# Side-chain swaps in a minibinder against a putative acetyltransferase

The target is a putative acetyltransferase, or possibly one domain of it. The site is made mostly of loops, with a small contribution from a helix.

Target sequence: MKFAVTPEPWDAEDGARLRSMQRSELDARYGSDDHEPGSAPSAEDITVFLVARNHEGTAIACGALRRLDAASAEIKRMFVLPHHRGSGAATAVLRSLEAEAARLGLSELKLETGTAQPDAIRFYEREGYRLIDNFGPYEGEPLSVCYARSLV

Starting minibinder, 65 residues: SLNLGYIATPEDMQGILRLGMSLRKMRRELRKLRAAGDTENAEKLAAIIEIDMEIFKILDAIFNP

A model of the two together, with the target as the first chain:
């Protein structure tokens, strides 16, 4: 395995750094720090937080789950360091999040991404996620597109 | 189709993003007006949002076929 994907504390330094880098990249893309339609995830509401580390132990990618209901969770904060994109790290995190969701008894994962994020759209479609109607805080949001995958 | 032979420029894409962000801000303001009971201003803003949303959908279909 090229990557070790394991749970890490939300507030640990490496995970916080990865999420800060994601925020900076998105702020630049949208030209604003006020672009997220739902509530920001926190240590309190995150059920799963995973970090991918390469052979050298460097944290290169992360992803999280936030429970939506008894059967489903939302994927949040998927990010891969720019120099490690195309290496399979995003897929490794995604499959590990799906495995964790299955262990928790969940049957579906959902996510929101932006219409201005075509790389994310291509990634989720390639990984077997299907377009769904926008849900929850994303309903009616013009810049939001939502995807889901059944785990069963 | 309006996108036959048309290639979106970076400026076209930035314009649709700015409209989308403006709509997001207006939708937040509308929720605040409704929560405050300011129905007159809420109705005015809702009408603007409806128009701009239709413009956004047209532009999005042109630039993201």
């Amino acid at each position: 395995m090229k990557f070790a994907v394991t749970p890490e504390p939300w507030d640990a330094e490496d995970g916080a750094r990865l999420r800060s880098m994601q925020r900076s990249e998105l702020d630049a893309r949208y030209g604003s720090d006020d672009h997220e339609p739902g509530s920001a995830p926190s240590a309190e509401d995150i059920t799963v937080f995973l970090v991918a580390r390469n052979h050298e132990g460097t944290a290169i990618a992360c992803g999280a789950l936030r429970r939506l209901d008894a059967a489903s969770a939302e994927i949040k904060r998927m990010f891969v360091l720019p120099h490690h994109r195309g290496s399979g790290a995003a897929t490794a995190v995604l499959r590990s999040l799906e495995a964790e969701a299955a262990r928790l008894g969940l049957s579906e994962l959902k996510l929101e991404t932006g219409t201005a994020q075509p790389d994310a759209i291509r990634f989720y479609e390639r990984e077997g996620y299907r377009l769904i109607d926008n849900f929850g805080p994303y309903e009616g949001e013009p810049l939001s597109v939502c995807y889901a995958r059944s785990l069963v | 189709s309006l996108n036959l032979g048309y290639i979106a420029t970076p400026e076209d894409m930035q314009g649709i993003l700015r409209l989308g962000m403006s709509l997001r801000k207006m939708r937040r303001e509308l929720r605040k007006l409704r929560a405050a009971g300011d129905t007159e201003n809420a109705e005015k803003l809702a009408a603007i949002i409806e128009i701009d949303m239709e413009i956004f959908k047209i532009l999005d279909a042109i630039f993201n076929p």

On the target, the helix supplies Arg29 and Tyr30. One loop stretch carries Asp34, His35 and Pro37, while another runs from the acidic Glu139 and Glu141 into the nonpolar Pro142 and Leu143. The binder faces them with Leu17, Met21, Leu23, Arg24, Arg27 and Arg28 from its first helix, and Met53 and Phe56 from its second. Every structure and outcome described here is a computational prediction, not a measurement.

## Step 1: Met21 to His, Arg27 to Ser

Swapping Met21 to His and Arg27 to Ser ranks lower than the starting design, which remains the running best. Met21 normally rests against the target's His35 and Leu143. Arg27 forms a salt bridge with target Glu141 and hydrogen bonds to the backbone of Glu139 and Gly140. The variant cannot be placed reliably, so its contacts are unknown, but serine lacks both the charge and the reach for arginine's job.

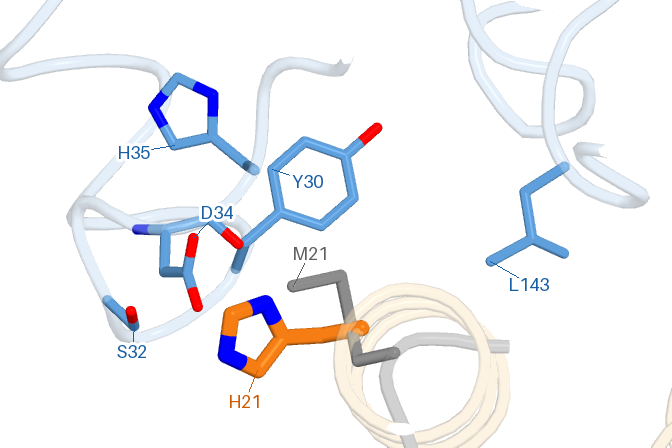
Met21 to His, with the old side chain in gray, the new one in orange, and target residues including Tyr30, His35 and Leu143 in blue. Throughout, dashed lines are the polar contacts of just the one model drawn; the text counts only contacts that most of the models share.

## Step 2: Leu17 to Phe, Met21 to Ile, Arg27 to His

Together, Leu17 to Phe, Met21 to Ile and Arg27 to His rank lower than the start. Leu17 lies against the target's Tyr30 and Leu143, sharing the latter with Met21, so this step reshapes a nonpolar patch while removing the arginine that pairs with target Glu141. No dependable complex emerges, and either disturbance could be responsible.

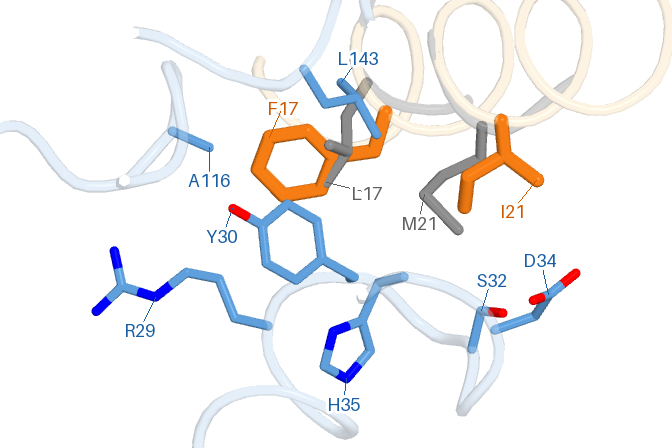
Met21 to Ile and Leu17 to Phe near target Tyr30, His35, Ala116 and Leu143.

## Step 3: Leu17 to Val, Phe56 to Leu

With Leu17 to Val and Phe56 to Leu, the design ranks lower. The original side chains converge on target Leu143 from different helices, and Phe56 also covers the neighboring Pro142. Both replacements are nonpolar but smaller, so they may leave this patch underfilled, although the modelled arrangement is too uncertain to show it.

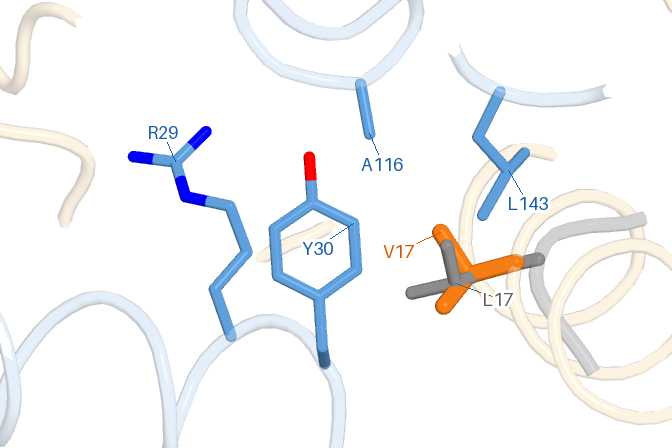
Leu17 to Val beside target Arg29, Tyr30, Ala116 and Leu143.

## Step 4: Met21 to Asn, Phe56 to Thr

The pairing of Met21 to Asn with Phe56 to Thr ranks lower than the start. Both original residues meet target Leu143, and both become shorter and more polar. The prediction does not settle on a placement. Burying polar groups against a leucine is generally costly, which offers a plausible reason.

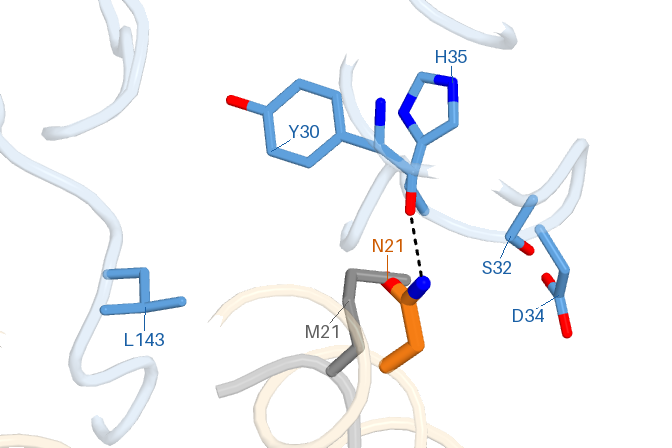
Met21 to Asn among target Tyr30, Asp34, His35 and Leu143.

## Step 5: Arg24 to His, Met53 to Gln

Changing Arg24 to His and Met53 to Gln gives a lower rank, so the start is still the running best. Arg24 spans the target's loops, hydrogen bonding to the His35 backbone and Ser144 and forming a salt bridge with Glu141. Met53 leans on target Pro142. Without a trustworthy model of the new contacts, this step cannot separate the swaps.

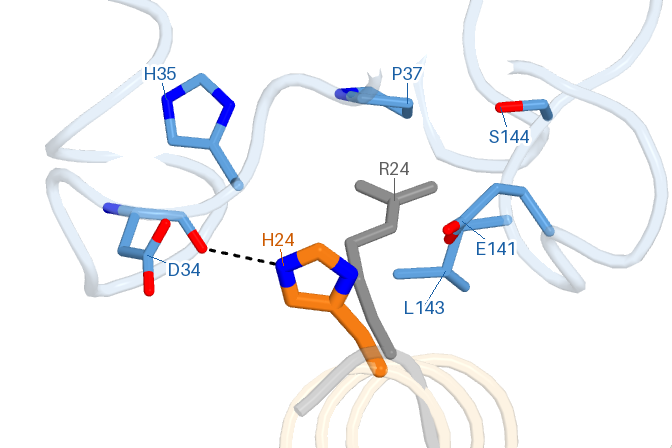
Arg24 to His with target His35, Pro37, Glu141 and Ser144.

## Step 6: Leu17 to Phe, Arg24 to His

Combining Leu17 to Phe with Arg24 to His ranks higher, and both swaps enter the running best. The binder shifts on the site. Phe17 keeps leucine's contacts with target Tyr30 and Leu143 and also reaches Ala116. His24 still lies against target His35 and Pro37, but now hydrogen bonds to the Asp34 backbone and to Glu141, linking the loops without arginine's salt bridge.

Each swap has already appeared in a lower-ranking variant. That casts suspicion on their partners there, Met21 to Ile and Arg27 to His in step 2 and Met53 to Gln in step 5, though Phe17 and His24 could also depend on each other.

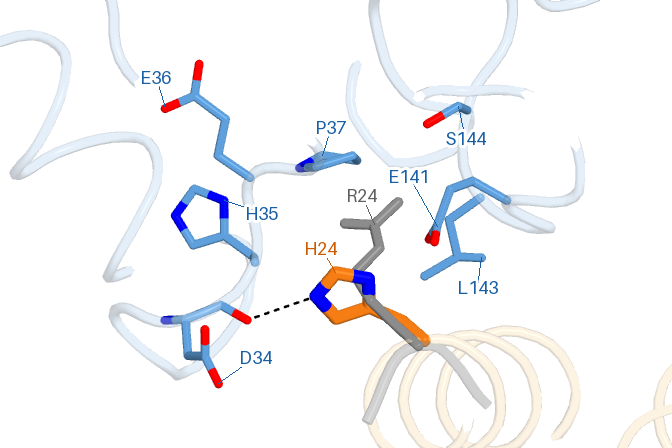
Arg24 to His amid target Asp34, His35, Pro37 and Glu141.

## Step 7: Phe17 to Met, Arg28 to Tyr

The variant carrying Phe17 to Met and Arg28 to Tyr ranks far lower than the new running best. It gives up the ring that meets target Tyr30, Ala116 and Leu143, along with Arg28's salt bridge to target Asp34. Its position is unresolved, but a neutral tyrosine cannot replace that charge pair, which may contribute to the drop.

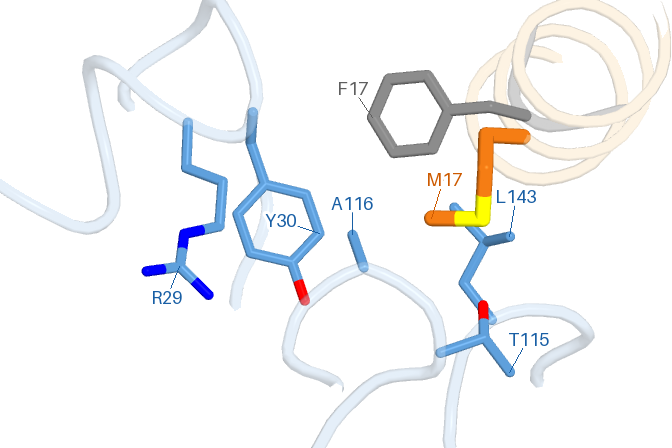
Phe17 to Met, laid onto the earlier design's pose, near target Tyr30, Ala116 and Leu143.

## Step 8: Leu23 to Tyr, Arg28 to Gln, Phe56 to Ile

Taking Leu23 to Tyr, Arg28 to Gln and Phe56 to Ile sends the rank far lower. Leu23 and Phe56 both sit against target Pro142, and here one grows while the other shrinks. Glutamine also removes the charge facing target Asp34. Any of these might matter, and there is no reliable complex to distinguish them.

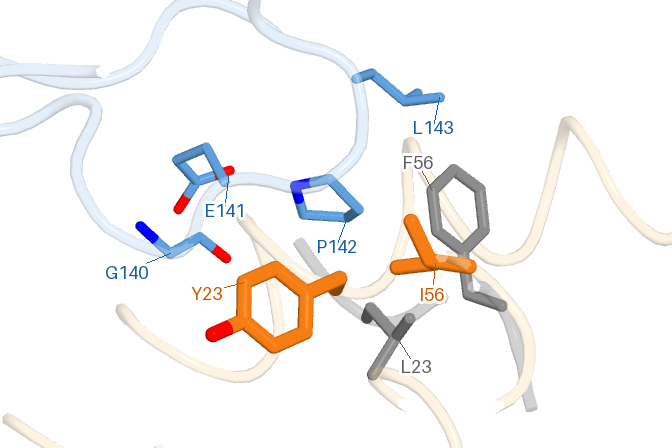
Leu23 to Tyr and Phe56 to Ile, overlaid on the earlier pose, around target Pro142 and Leu143.

## Step 9: His24 to Glu, Phe56 to Asp

His24 to Glu with Phe56 to Asp ranks far lower. The prediction cannot seat this binder with confidence, but the old contacts suggest why it fares poorly. One carboxylate replaces the histidine bonded to target Glu141, inviting repulsion. The other replaces the ring on target Pro142 and Leu143, whose side chains cannot compensate a charge.

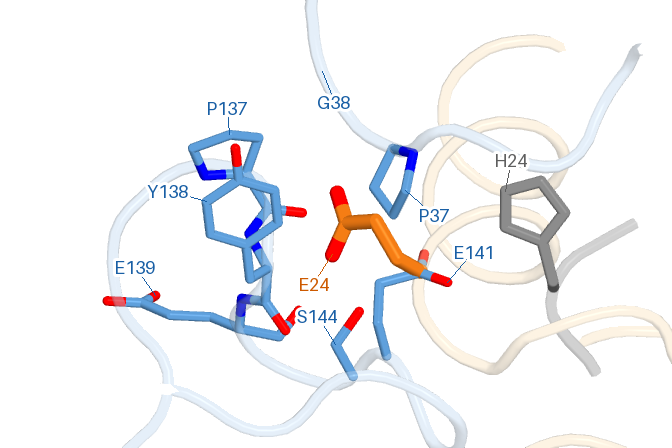
His24 to Glu, superimposed on the earlier pose, with target Pro37, Glu139 and Glu141.

## Step 10: Phe17 to Glu, Arg28 to Lys

After Phe17 to Glu and Arg28 to Lys, the design ranks lower, leaving step 6 as the running best. The binder moves, and Glu17 forms a salt bridge with target Arg29, keeping Ala116 but losing Tyr30 and Leu143. Lys28 hydrogen bonds to the backbone of target Asp34 in place of arginine's salt bridge. Met21 and His24 pick up contacts, yet these gains apparently do not repay the losses.

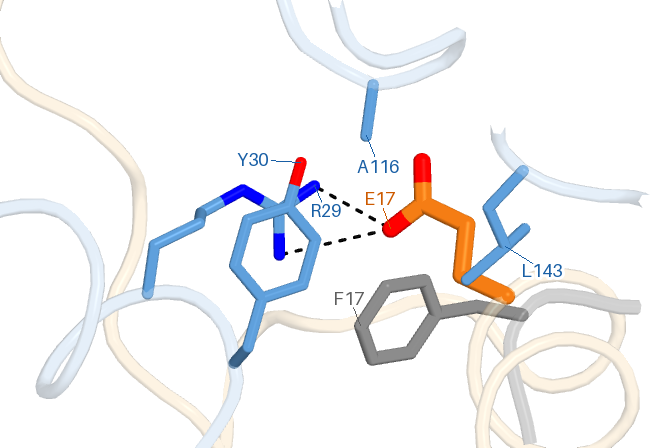
Phe17 to Glu alongside target Arg29, Tyr30, Ala116 and Leu143.

## Step 11: Phe17 to Leu, Leu23 to Ile, Arg28 to Lys

The combination of Phe17 to Leu, Leu23 to Ile and Arg28 to Lys ranks higher, and all three are carried forward. The restored Leu17 contacts target Tyr30 and Leu143 without reaching Ala116. Ile23 stays against target Pro142, and Lys28 preserves the salt bridge to target Asp34. Elsewhere, Met21 gains contact with target Tyr30, and His24 settles against target Glu141.

Each position keeps its chemical character, so the benefit may come from a subtly better fit, though no single swap can claim it. Evidently His24 does not require Phe17.

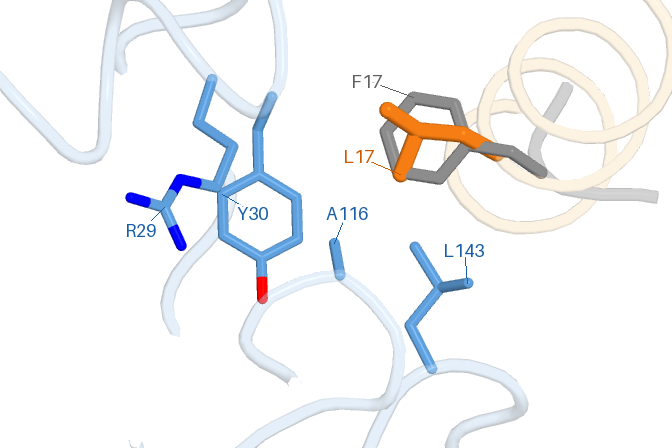
Phe17 to Leu facing target Tyr30, Ala116 and Leu143.

## Step 12: Gly20 to Asp, Met53 to Ser, Phe56 to Tyr

Against this running best, Gly20 to Asp, Met53 to Ser and Phe56 to Tyr rank far lower. Gly20 only grazes target Pro142 and Leu143, the patch that Met53 and Phe56 help cover. Every swap adds polarity there, and aspartate also needs room that glycine does not. The nonpolar cover is probably spoiled, though the new geometry is uncertain.

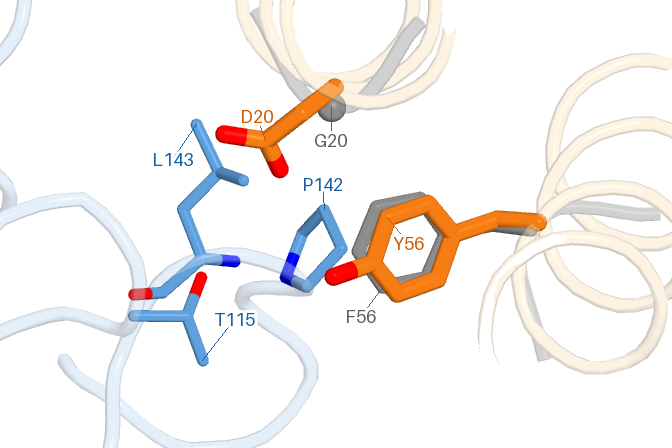
Phe56 to Tyr and Gly20 to Asp, laid onto the earlier pose, by target Thr115, Pro142 and Leu143.

## Step 13: Ile23 to His, Lys25 to Thr, Arg27 to His

Swapping Ile23 to His, Lys25 to Thr and Arg27 to His ranks far lower, with no convincing placement. Lys25 merely brushes target Ser32, so the other swaps are likelier causes. Histidine is more polar than the isoleucine on target Pro142. Being shorter than arginine and mostly neutral, it is also unlikely to reproduce Arg27's hold on target Glu139, Gly140 and Glu141.

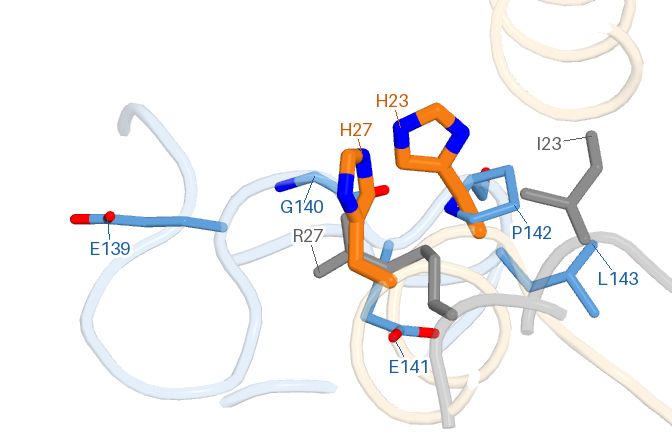
Arg27 to His and Ile23 to His, overlaid on the earlier pose, along target Glu139 through Leu143.

## Step 14: Leu17 to Trp, His24 to Asn, Phe56 to Trp

A design with Leu17 to Trp, His24 to Asn and Phe56 to Trp ranks far lower. Leu17 and Phe56 share target Leu143, where tryptophans may be too bulky. Asparagine can hydrogen bond, but may not span target Asp34 and Glu141 as His24 does. Both ideas are inferences, since the complex is poorly defined.

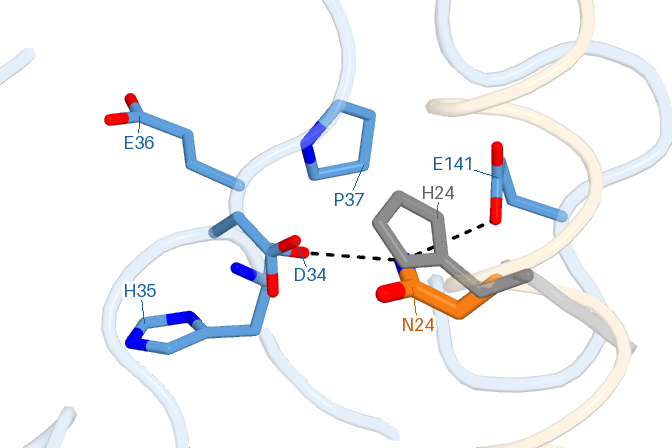
His24 to Asn with target Asp34, His35, Pro37 and Glu141.

## Step 15: Met21 to Val, Phe56 to Val

Met21 to Val plus Phe56 to Val puts the design far lower in rank. Where Met21 reaches target Tyr30, His35 and Leu143, valine retains only Tyr30. Val56 just skims target Pro142 and loses Leu143. His24 also trades its bond to the target Asp34 backbone for one to that side chain, and Leu17 gains target Ala116. The losses suggest that nonpolar character is insufficient without reach.

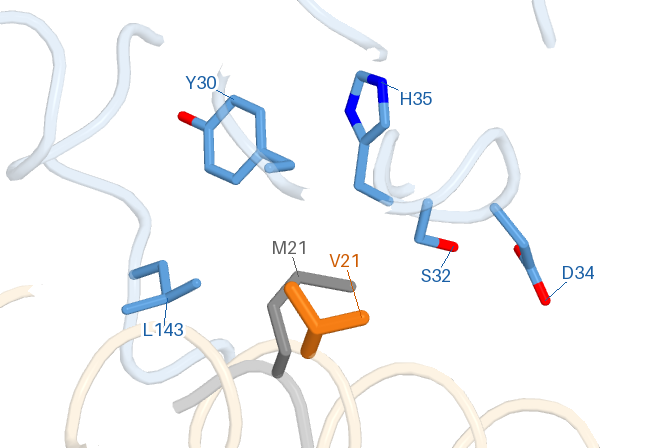
Met21 to Val opposite target Tyr30, His35 and Leu143.

## Step 16: Ile23 to Tyr, Lys28 to Tyr

With Ile23 to Tyr and Lys28 to Tyr, the variant ranks far lower, and step 11 remains the running best. A large ring replaces the compact contact with target Pro142, and the charge paired with target Asp34 disappears. No clear binding mode is predicted. The result echoes steps 7 and 8, although neither tyrosine is tested alone.

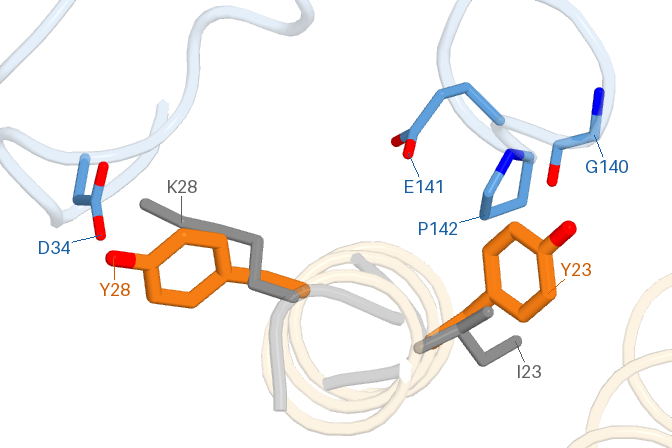
Lys28 to Tyr and Ile23 to Tyr, superimposed on the earlier pose, near target Asp34, Glu141 and Pro142.

## Step 17: Ile16 to Leu, Arg31 to Ala

Changing Ile16 to Leu and Arg31 to Ala ranks higher, and both swaps are kept. Ile16 has no consistent target contact, whereas Leu16 lightly brushes target Leu143. Ala31 gives up arginine's glancing contact with target Glu141, and His24 gains a hydrogen bond to the target His35 backbone. These small changes do not clearly explain the result, and the effect may be indirect.

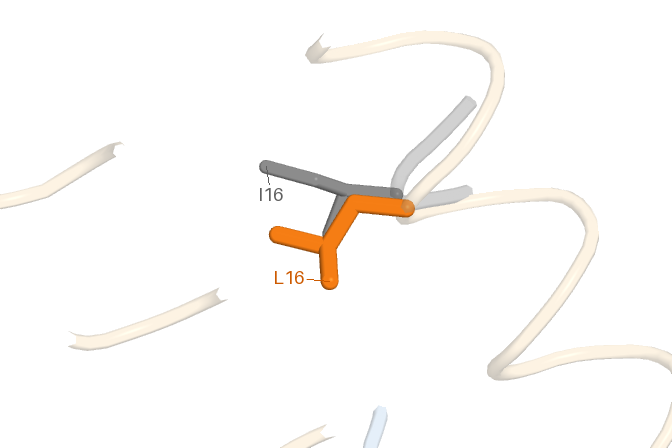
Ile16 to Leu, with no target residue close enough to be drawn.

## The resulting design and what the target wants

The step 17 design is the best overall and ranks far higher than the start, with a confidently predicted interface. It carries Ile16 to Leu, Leu23 to Ile, Arg24 to His, Arg28 to Lys and Arg31 to Ala.

Final sequence: SLNLGYIATPEDMQGLLRLGMSIHKMRKELAKLRAAGDTENAEKLAAIIEIDMEIFKILDAIFNP

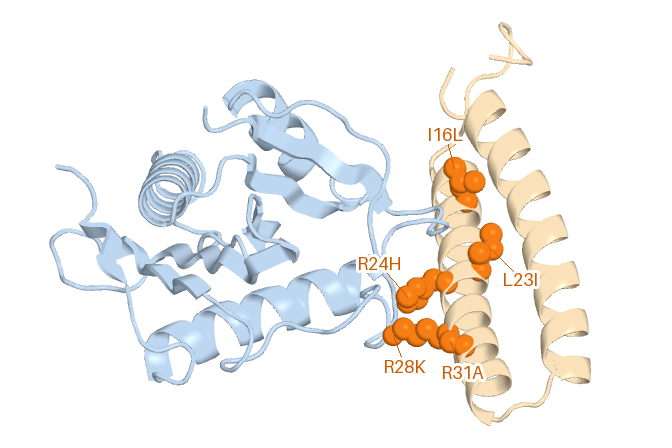
The whole final complex, with the target in pale blue, the binder in pale orange and side chains that differ from the start as orange spheres.

Because the swaps always come in groups, preferences at individual positions are inferred. The predictions favor a well-fitted nonpolar surface over the target's Tyr30, Pro142 and Leu143. On the binder, that means leucine or phenylalanine at 17, methionine at 21 and 53, isoleucine or leucine at 23, and phenylalanine at 56.

For the acidic loops, they favor a binder residue at 24 that bonds to both stretches, as histidine does in the highest-ranking designs. Beside it, Arg27 engages target Glu141 and the adjacent backbone, and lysine or arginine at 28 pairs with target Asp34.

The predictions disfavor designs that shorten binder positions 21 or 56, add polarity around target Pro142 and Leu143, or remove the positive charge at binder positions 27 or 28. Acids at 17 or 24, tyrosine at 23 and tryptophan at 17 or 56 likewise appear only in lower-ranking binders.